# Side-chain replacements in a nanobody against a DUF1722 domain-containing protein

The nanobody covers a largely helical surface of a DUF1722 domain-containing protein from Lactobacillales, where glutamates, histidines and glutamines lie among nonpolar side chains. Every complex described here is a computed model, and every binding outcome is a prediction drawn from such models.

Target sequence: MSDASLKTYQKQWAYQKYWVMAHSQQHYNALRELFKGNQWSEEKVLTFHCLIEEAQAIPPTVKSLRTAYQHVWGYFKKVASQEEKDHFKDLDAQLETKSEEMLCFLQEMTAHYQPSYLLSCRLITKGP

Starting nanobody: QLQLVESGGGLVQAGGSLRLSCTASGFTFAMGWFRQGPGKEREFVASIFVSSGITYYADSVKGRFTISRDNAKNTLYLQMNSLKSEDTAVYYCAATQDFLRTRVDIADDYDYWGKGTRVTVSS

Structure prediction before any mutation:
Amino acid sequence: MSDASLKTYQKQWAYQKYWVMAHSQQHYNALRELFKGNQWSEEKVLTFHCLIEEAQAIPPTVKSLRTAYQHVWGYFKKVASQEEKDHFKDLDAQLETKSEEMLCFLQEMTAHYQPSYLLSCRLITKGP
Amino acid sequence: QLQLVESGGGLVQAGGSLRLSCTASGFTFAMGWFRQGPGKEREFVASIFVSSGITYYADSVKGRFTISRDNAKNTLYLQMNSLKSEDTAVYYCAATQDFLRTRVDIADDYDYWGKGTRVTVSS
């Protein structure tokens, strides 16, 4: 199992990390730890796929969505206008009923500011 | 097919006001106004994100023009005040349904366009 395999899965993890966080903090933590320290292996490839499938089976909660959306918002904190910051705060306070509006707003912010990571990430491009 | 129909253009004296309208036949992610003056390239005027209602303006129109949208009527407006001869142009309504390619001030990122409405500002 080579450096090319590791790079492939690092890319797949980067694509999915906030999507996984929106579904399960536990699975996010497990996947993050999978890429630490030790050499990449076929066993780790199987574990990666298993953890992604398990996360897909867990419905997002308001708590897990809030955490993921706050991490996405971090990309905008230094550049956002006061109007944009106020809008985020309003949606975050009402996330239980406004989670779809929050996703749409973060998509609008991603369109406006063009952060390269968010333009390609699963959570923003496909939704939870 | 999303259709955009502008209205409200006309002849107005400098310092005057005019309101443009654009009705969309379906869903939009973002909408905007662009203009093309005589012998010039099409340029950005103003845009709005449909969900948040947040607006953006070209520097040349800030403080004079106001973009807004009536969501119930699917209608975009451009209120133009303190008009100058430099504002003479054909004004185009534009829209996109694709958030991944929408830089709000870039014409090429808008997929749908109205036919335009002419605004002439006389001295």

Numbering is sequential along each chain rather than following an antibody scheme. Each mutant is built on and compared with the reference, the best design so far, which is initially the starting nanobody.

## D98->S and F99->R

Binder D98 has no steady target contact, while F99 rests against target Q107 and I124. Replacing both yields a binder predicted to grip the target less firmly than the reference, which is kept. The mutant cannot be placed reliably, but a charged arginine may be a poor substitute for a ring beside nonpolar I124.

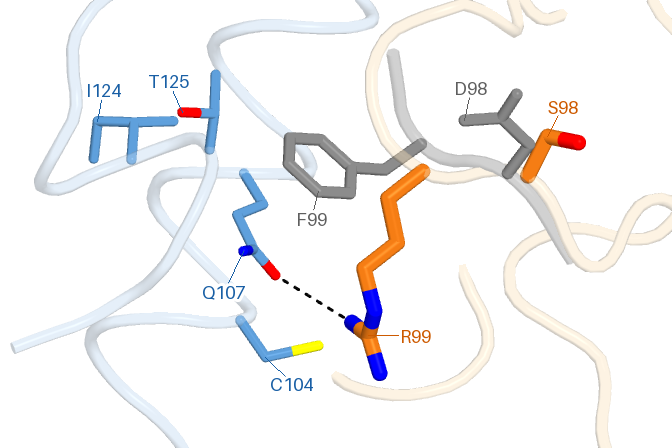
F99->R and D98->S are shown with target C104, Q107, I124 and T125, with old side chains gray, new ones orange and target residues blue. Each close-up shows one of several predicted models, with close polar atoms joined by dashes; the discussion ignores those that don't recur across predictions.

## I54->R

Binder I54 lies against target E83, E84 and F105. Modeling suggests that arginine here greatly loosens binding, so isoleucine stays. No dependable binding geometry emerges. Although the glutamates could attract a positive charge, compact nonpolar packing against F105 probably matters more.

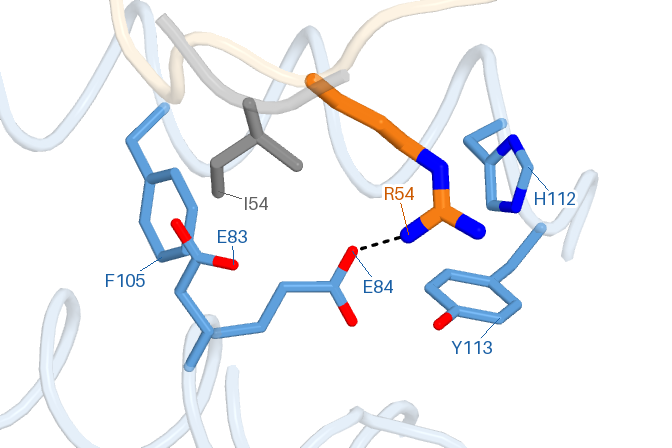
I54->R is shown with target E83, E84, F105, H112 and Y113.

## S52->Y and R103->L

Binder S52 touches target H87 and hydrogen-bonds to E108 through both backbone and side chain, while binder R103 leans on target Q114. Under these replacements, the interface is expected to become much weaker, and neither is kept. The new contacts are uncertain. Tyrosine may be too large for the serine's position, although the loss of R103 could also contribute.

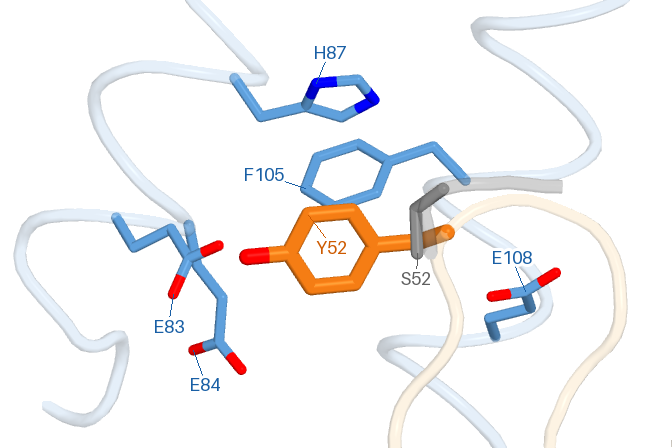
S52->Y is shown with target E83, E84, H87, F105 and E108.

## F29->H and F99->L

Binder F29 contacts target Q107, E108 and A111, and binder F99 contacts Q107 and I124. The pair yields a binder predicted to grip more firmly, and it becomes the reference.

L99 now covers Q107, E108 and A111, while H29 only grazes E108. Neighboring binder L100 gains packing against target Q107 and T110. The smaller leucine may let this loop settle more closely onto the helix, but neither replacement is tested alone.

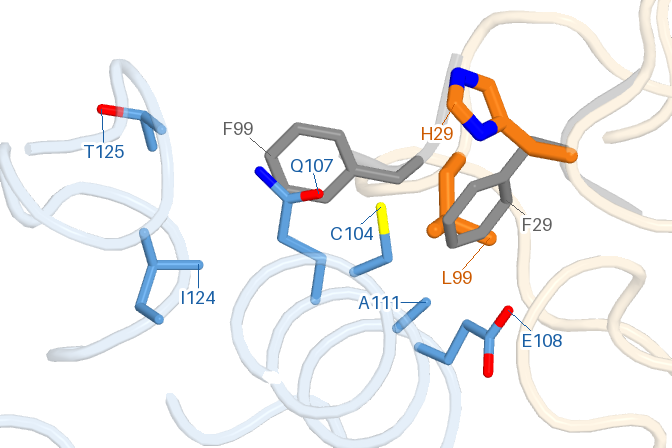
F99->L and F29->H are shown with target Q107, E108, A111 and I124.

## F49->G and L99->F

Binder F49 sits against target E108 and H112, and binder L99 against Q107, E108 and A111. Modeling suggests that these replacements loosen binding severely, leaving the reference unchanged. The mutant has no trustworthy placement. Glycine removes the ring that meets H112, and phenylalanine may undo the leucine's fit, so either could be responsible.

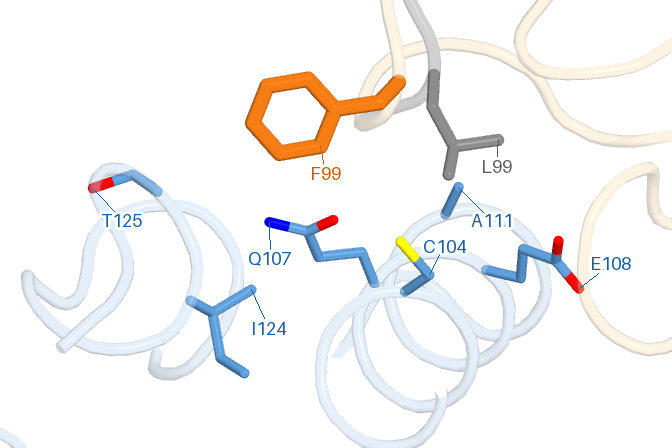
L99->F is shown with target Q107, E108, A111 and I124.

## F49->Y

Binder F49, lying against target E108 and H112, receives a hydroxyl group. Under this replacement, the interface is predicted to become stronger, and the mutant is the new reference.

Y49 preserves the packing and adds a hydrogen bond to the backbone of H112. Because the hydroxyl is the only chemical difference, that bond is the likely source of the gain.

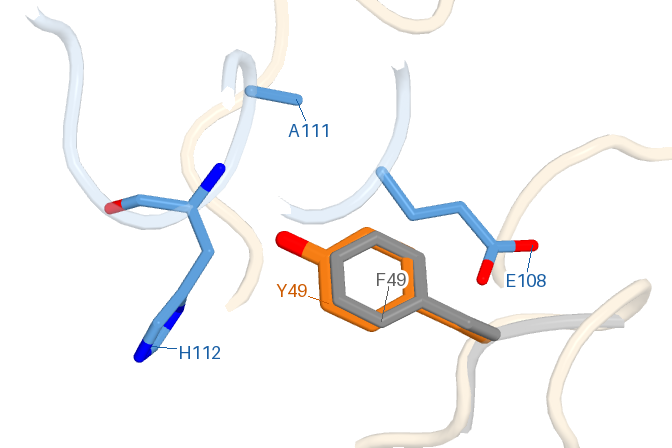
F49->Y is shown with target E108, A111 and H112.

## Y49->S and R103->S

Binder Y49 contacts target E108 and H112 and bonds to the latter's backbone, while binder R103 touches Q114. Shortening both to serine yields a binder predicted to grip far less firmly, so the reference stands. Its contacts cannot be assigned. Serine retains a hydroxyl but probably lacks the reach and packing surface of tyrosine, and shortening R103 may add to the cost.

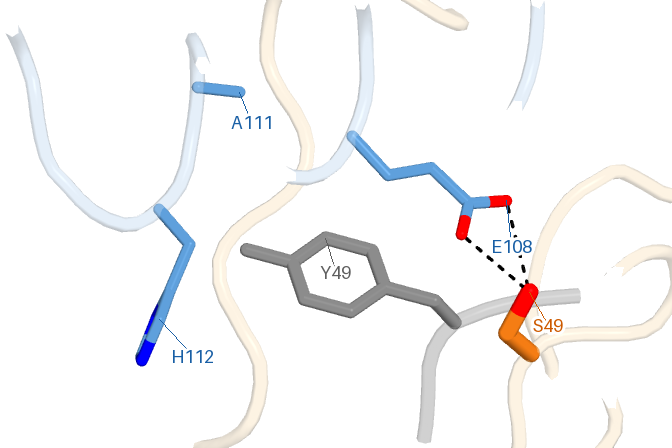
Y49->S is shown with target E108, A111 and H112.

## S51->T and L99->F

Binder S51 hydrogen-bonds through its backbone to target E108, and binder L99 covers Q107, E108 and A111. Modeling suggests much looser binding for this mutant, which is set aside. Its orientation on the target is unclear. Phenylalanine at 99 again accompanies a large loss, but a branched threonine could also disturb the backbone that holds E108.

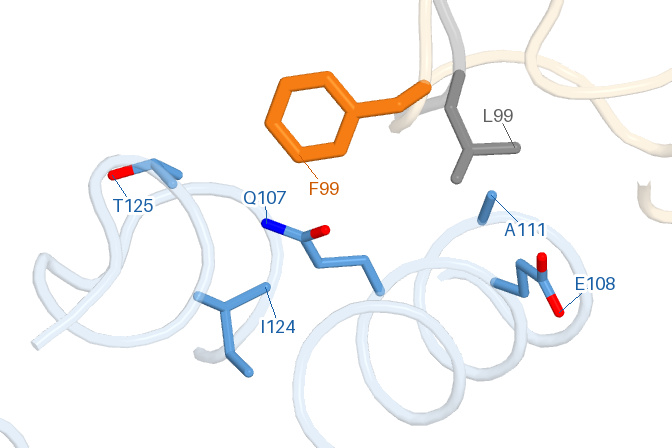
L99->F is shown with target Q107, E108, A111, I124 and T125.

## R101->I

Binder R101 makes no lasting contact with the target. With isoleucine here, the interface is expected to become much weaker, so arginine is retained. The mutant complex is poorly defined, and contacts do not explain the loss. R101 may support the shape of the loop carrying L99 and L100.

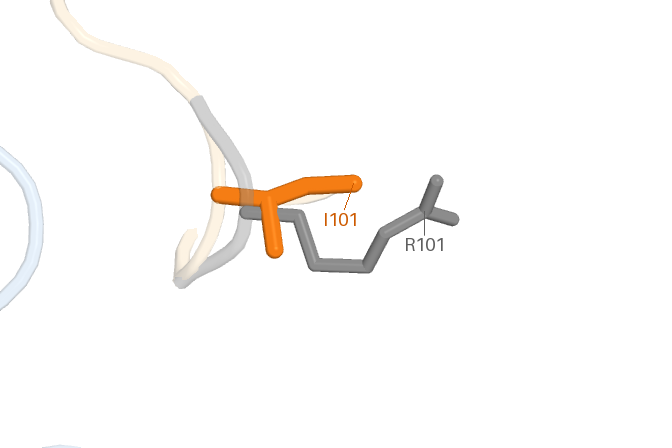
R101->I is shown, with no target residue close enough to draw.

## D109->Q

Binder D109 has no steady partner on the target. Glutamine here yields a binder predicted to grip far less firmly, and it is not carried forward. No reliable arrangement is available to explain this. Removing the charge and lengthening the side chain might disrupt interactions within the nanobody.

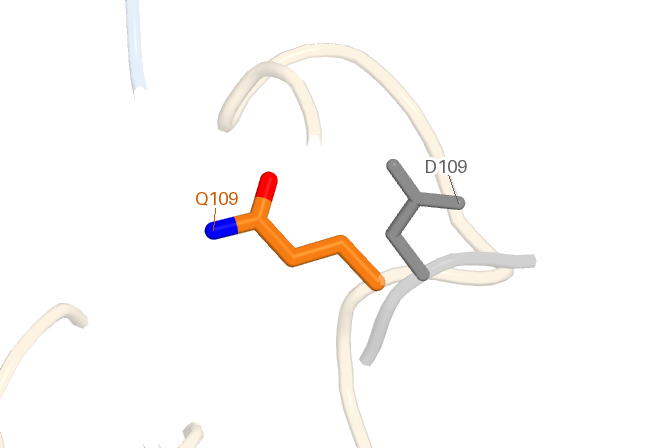
D109->Q is shown, with no target residue in drawing range.

## L99->R and T102->V

Binder L99 meets target Q107, E108 and A111, while binder T102 just brushes A111. The modeled complex suggests that the pair loosens binding, and the reference is kept.

R99 touches and hydrogen-bonds to Q107 but no longer covers E108 or A111, and V102 only skims A111 and H112. The new bond apparently fails to repay the lost packing, although valine may share the blame.

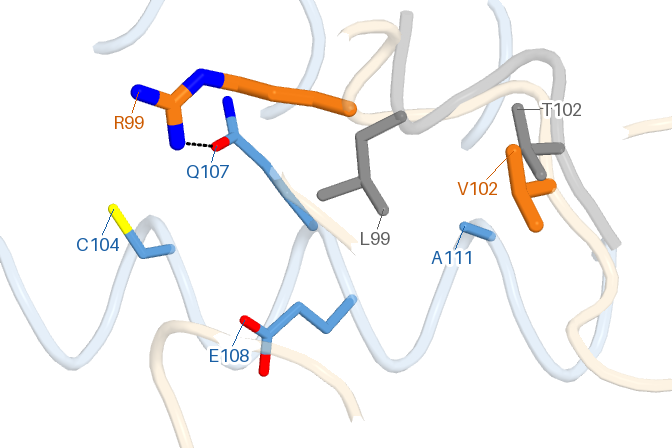
L99->R and T102->V are shown with target C104, Q107, E108 and A111.

## H29->F and D111->E

Binder H29 lightly touches target E108, and binder D111 has no persistent target contact. Under these replacements, the interface is predicted to become stronger, and both enter the reference.

The restored F29 also only grazes E108, and E111 gains no steady partner, so these contacts do not explain the gain. The result does suggest that H29 was not essential to the earlier improvement.

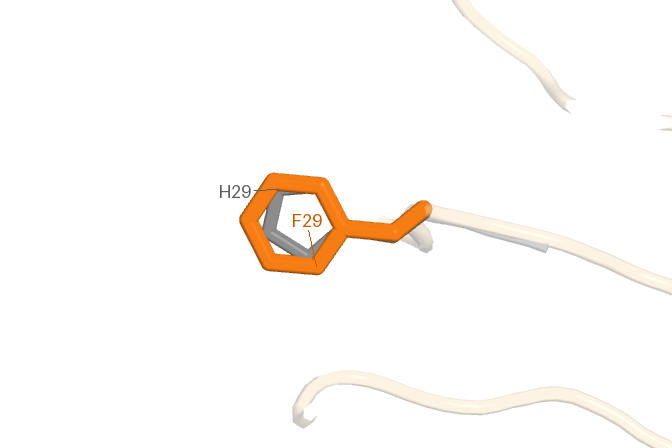
H29->F is shown, with no target residue near enough to include.

## D109->Q with F29 and E111 present

Binder D109, still without a steady target contact, is replaced in the updated reference. The modeled complex suggests much looser binding, so aspartate stays.

Q109 does not engage the target either, but elsewhere binder I54 loses its packing against target H87, and binder Y56 its packing against target E84. This suggests that D109 influences the fit indirectly.

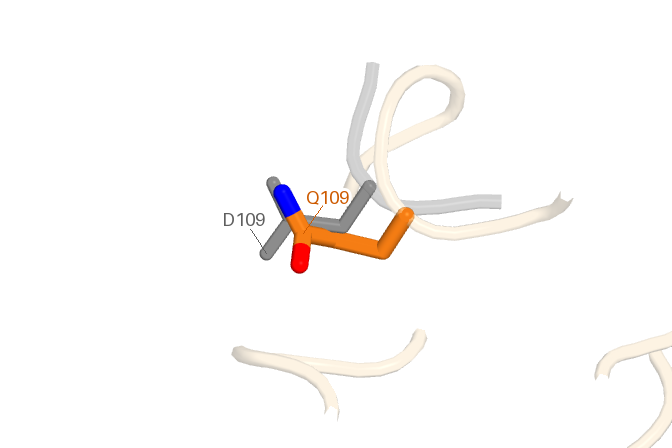
D109->Q is shown, with no target residue close enough to appear.

## Y49->F and D109->Q

In the current reference, binder Y49 lies against target E108 and H112 and hydrogen-bonds to their backbones, while binder D109 has no steady target partner. Replacing both yields a binder predicted to grip far less firmly, and the reference holds. The new contacts are unresolved. Phenylalanine cannot make the hydroxyl's bonds, but D109->Q alone already produces a large loss.

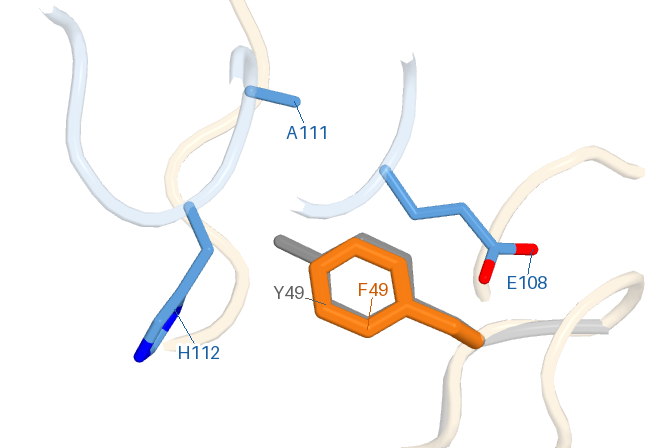
Y49->F is shown with target E108, A111 and H112, with the mutant laid onto the earlier design's pose.

## Y56->K and L100->S

Binder Y56 hydrogen-bonds to target E84 and rests against E84 and H112. Binder L100 nestles among target Q107, T110, A111, I124 and T125, and its backbone bonds to Q114. Under these replacements, the interface is expected to become much weaker, and neither is adopted. The mutant finds no convincing placement. Serine probably leaves the leucine's patch unfilled, and lysine lacks tyrosine's flat ring, but their effects cannot be separated.

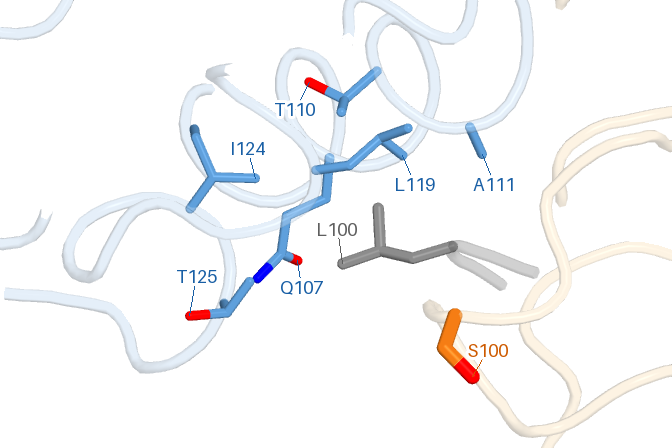
L100->S is shown with target Q107, T110, A111, L119, I124 and T125.

## The design carrying F49->Y, F99->L and D111->E

The best design overall is the last reference, which is predicted to bind far better than the starting nanobody and has a confidently modeled interface. Position 29 has returned to its original phenylalanine.

Final sequence: QLQLVESGGGLVQAGGSLRLSCTASGFTFAMGWFRQGPGKEREFVASIYVSSGITYYADSVKGRFTISRDNAKNTLYLQMNSLKSEDTAVYYCAATQDLLRTRVDIADDYEYWGKGTRVTVSS

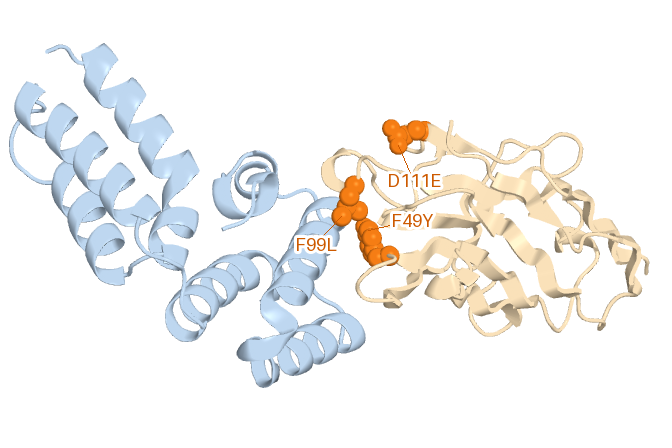
The whole final complex is shown with the target pale blue, the binder pale orange and side chains that differ from the start as orange spheres.

## What the target wants from a binder

The predictions favor a binder that surrounds target E108 with hydrogen bonds and close packing. Tyrosine at binder position 49 has the clearest support, supplying both a ring and a hydroxyl that reaches the target backbone. Small serines at 51 and 52 hold E108, nonpolar I54 covers target E83, E84, H87 and F105, and Y56 spans target E84 and H112.

On the other contacting loop, the models favor leucines at 99 and 100 against the surface around target Q107 and A111, with binder R103 beside target Q114. These preferences, like those at 51, 52 and 56, rest on paired replacements and are less certain, as is any benefit of binder E111.

The predictions argue against adding positive charge at 54, 56 or 99 merely because glutamates are near, against enlarging 51, 52 or 99, and against shrinking 49 or 100. They also favor keeping binder R101 and D109, whose tested replacements are costly even though neither residue steadily touches the target.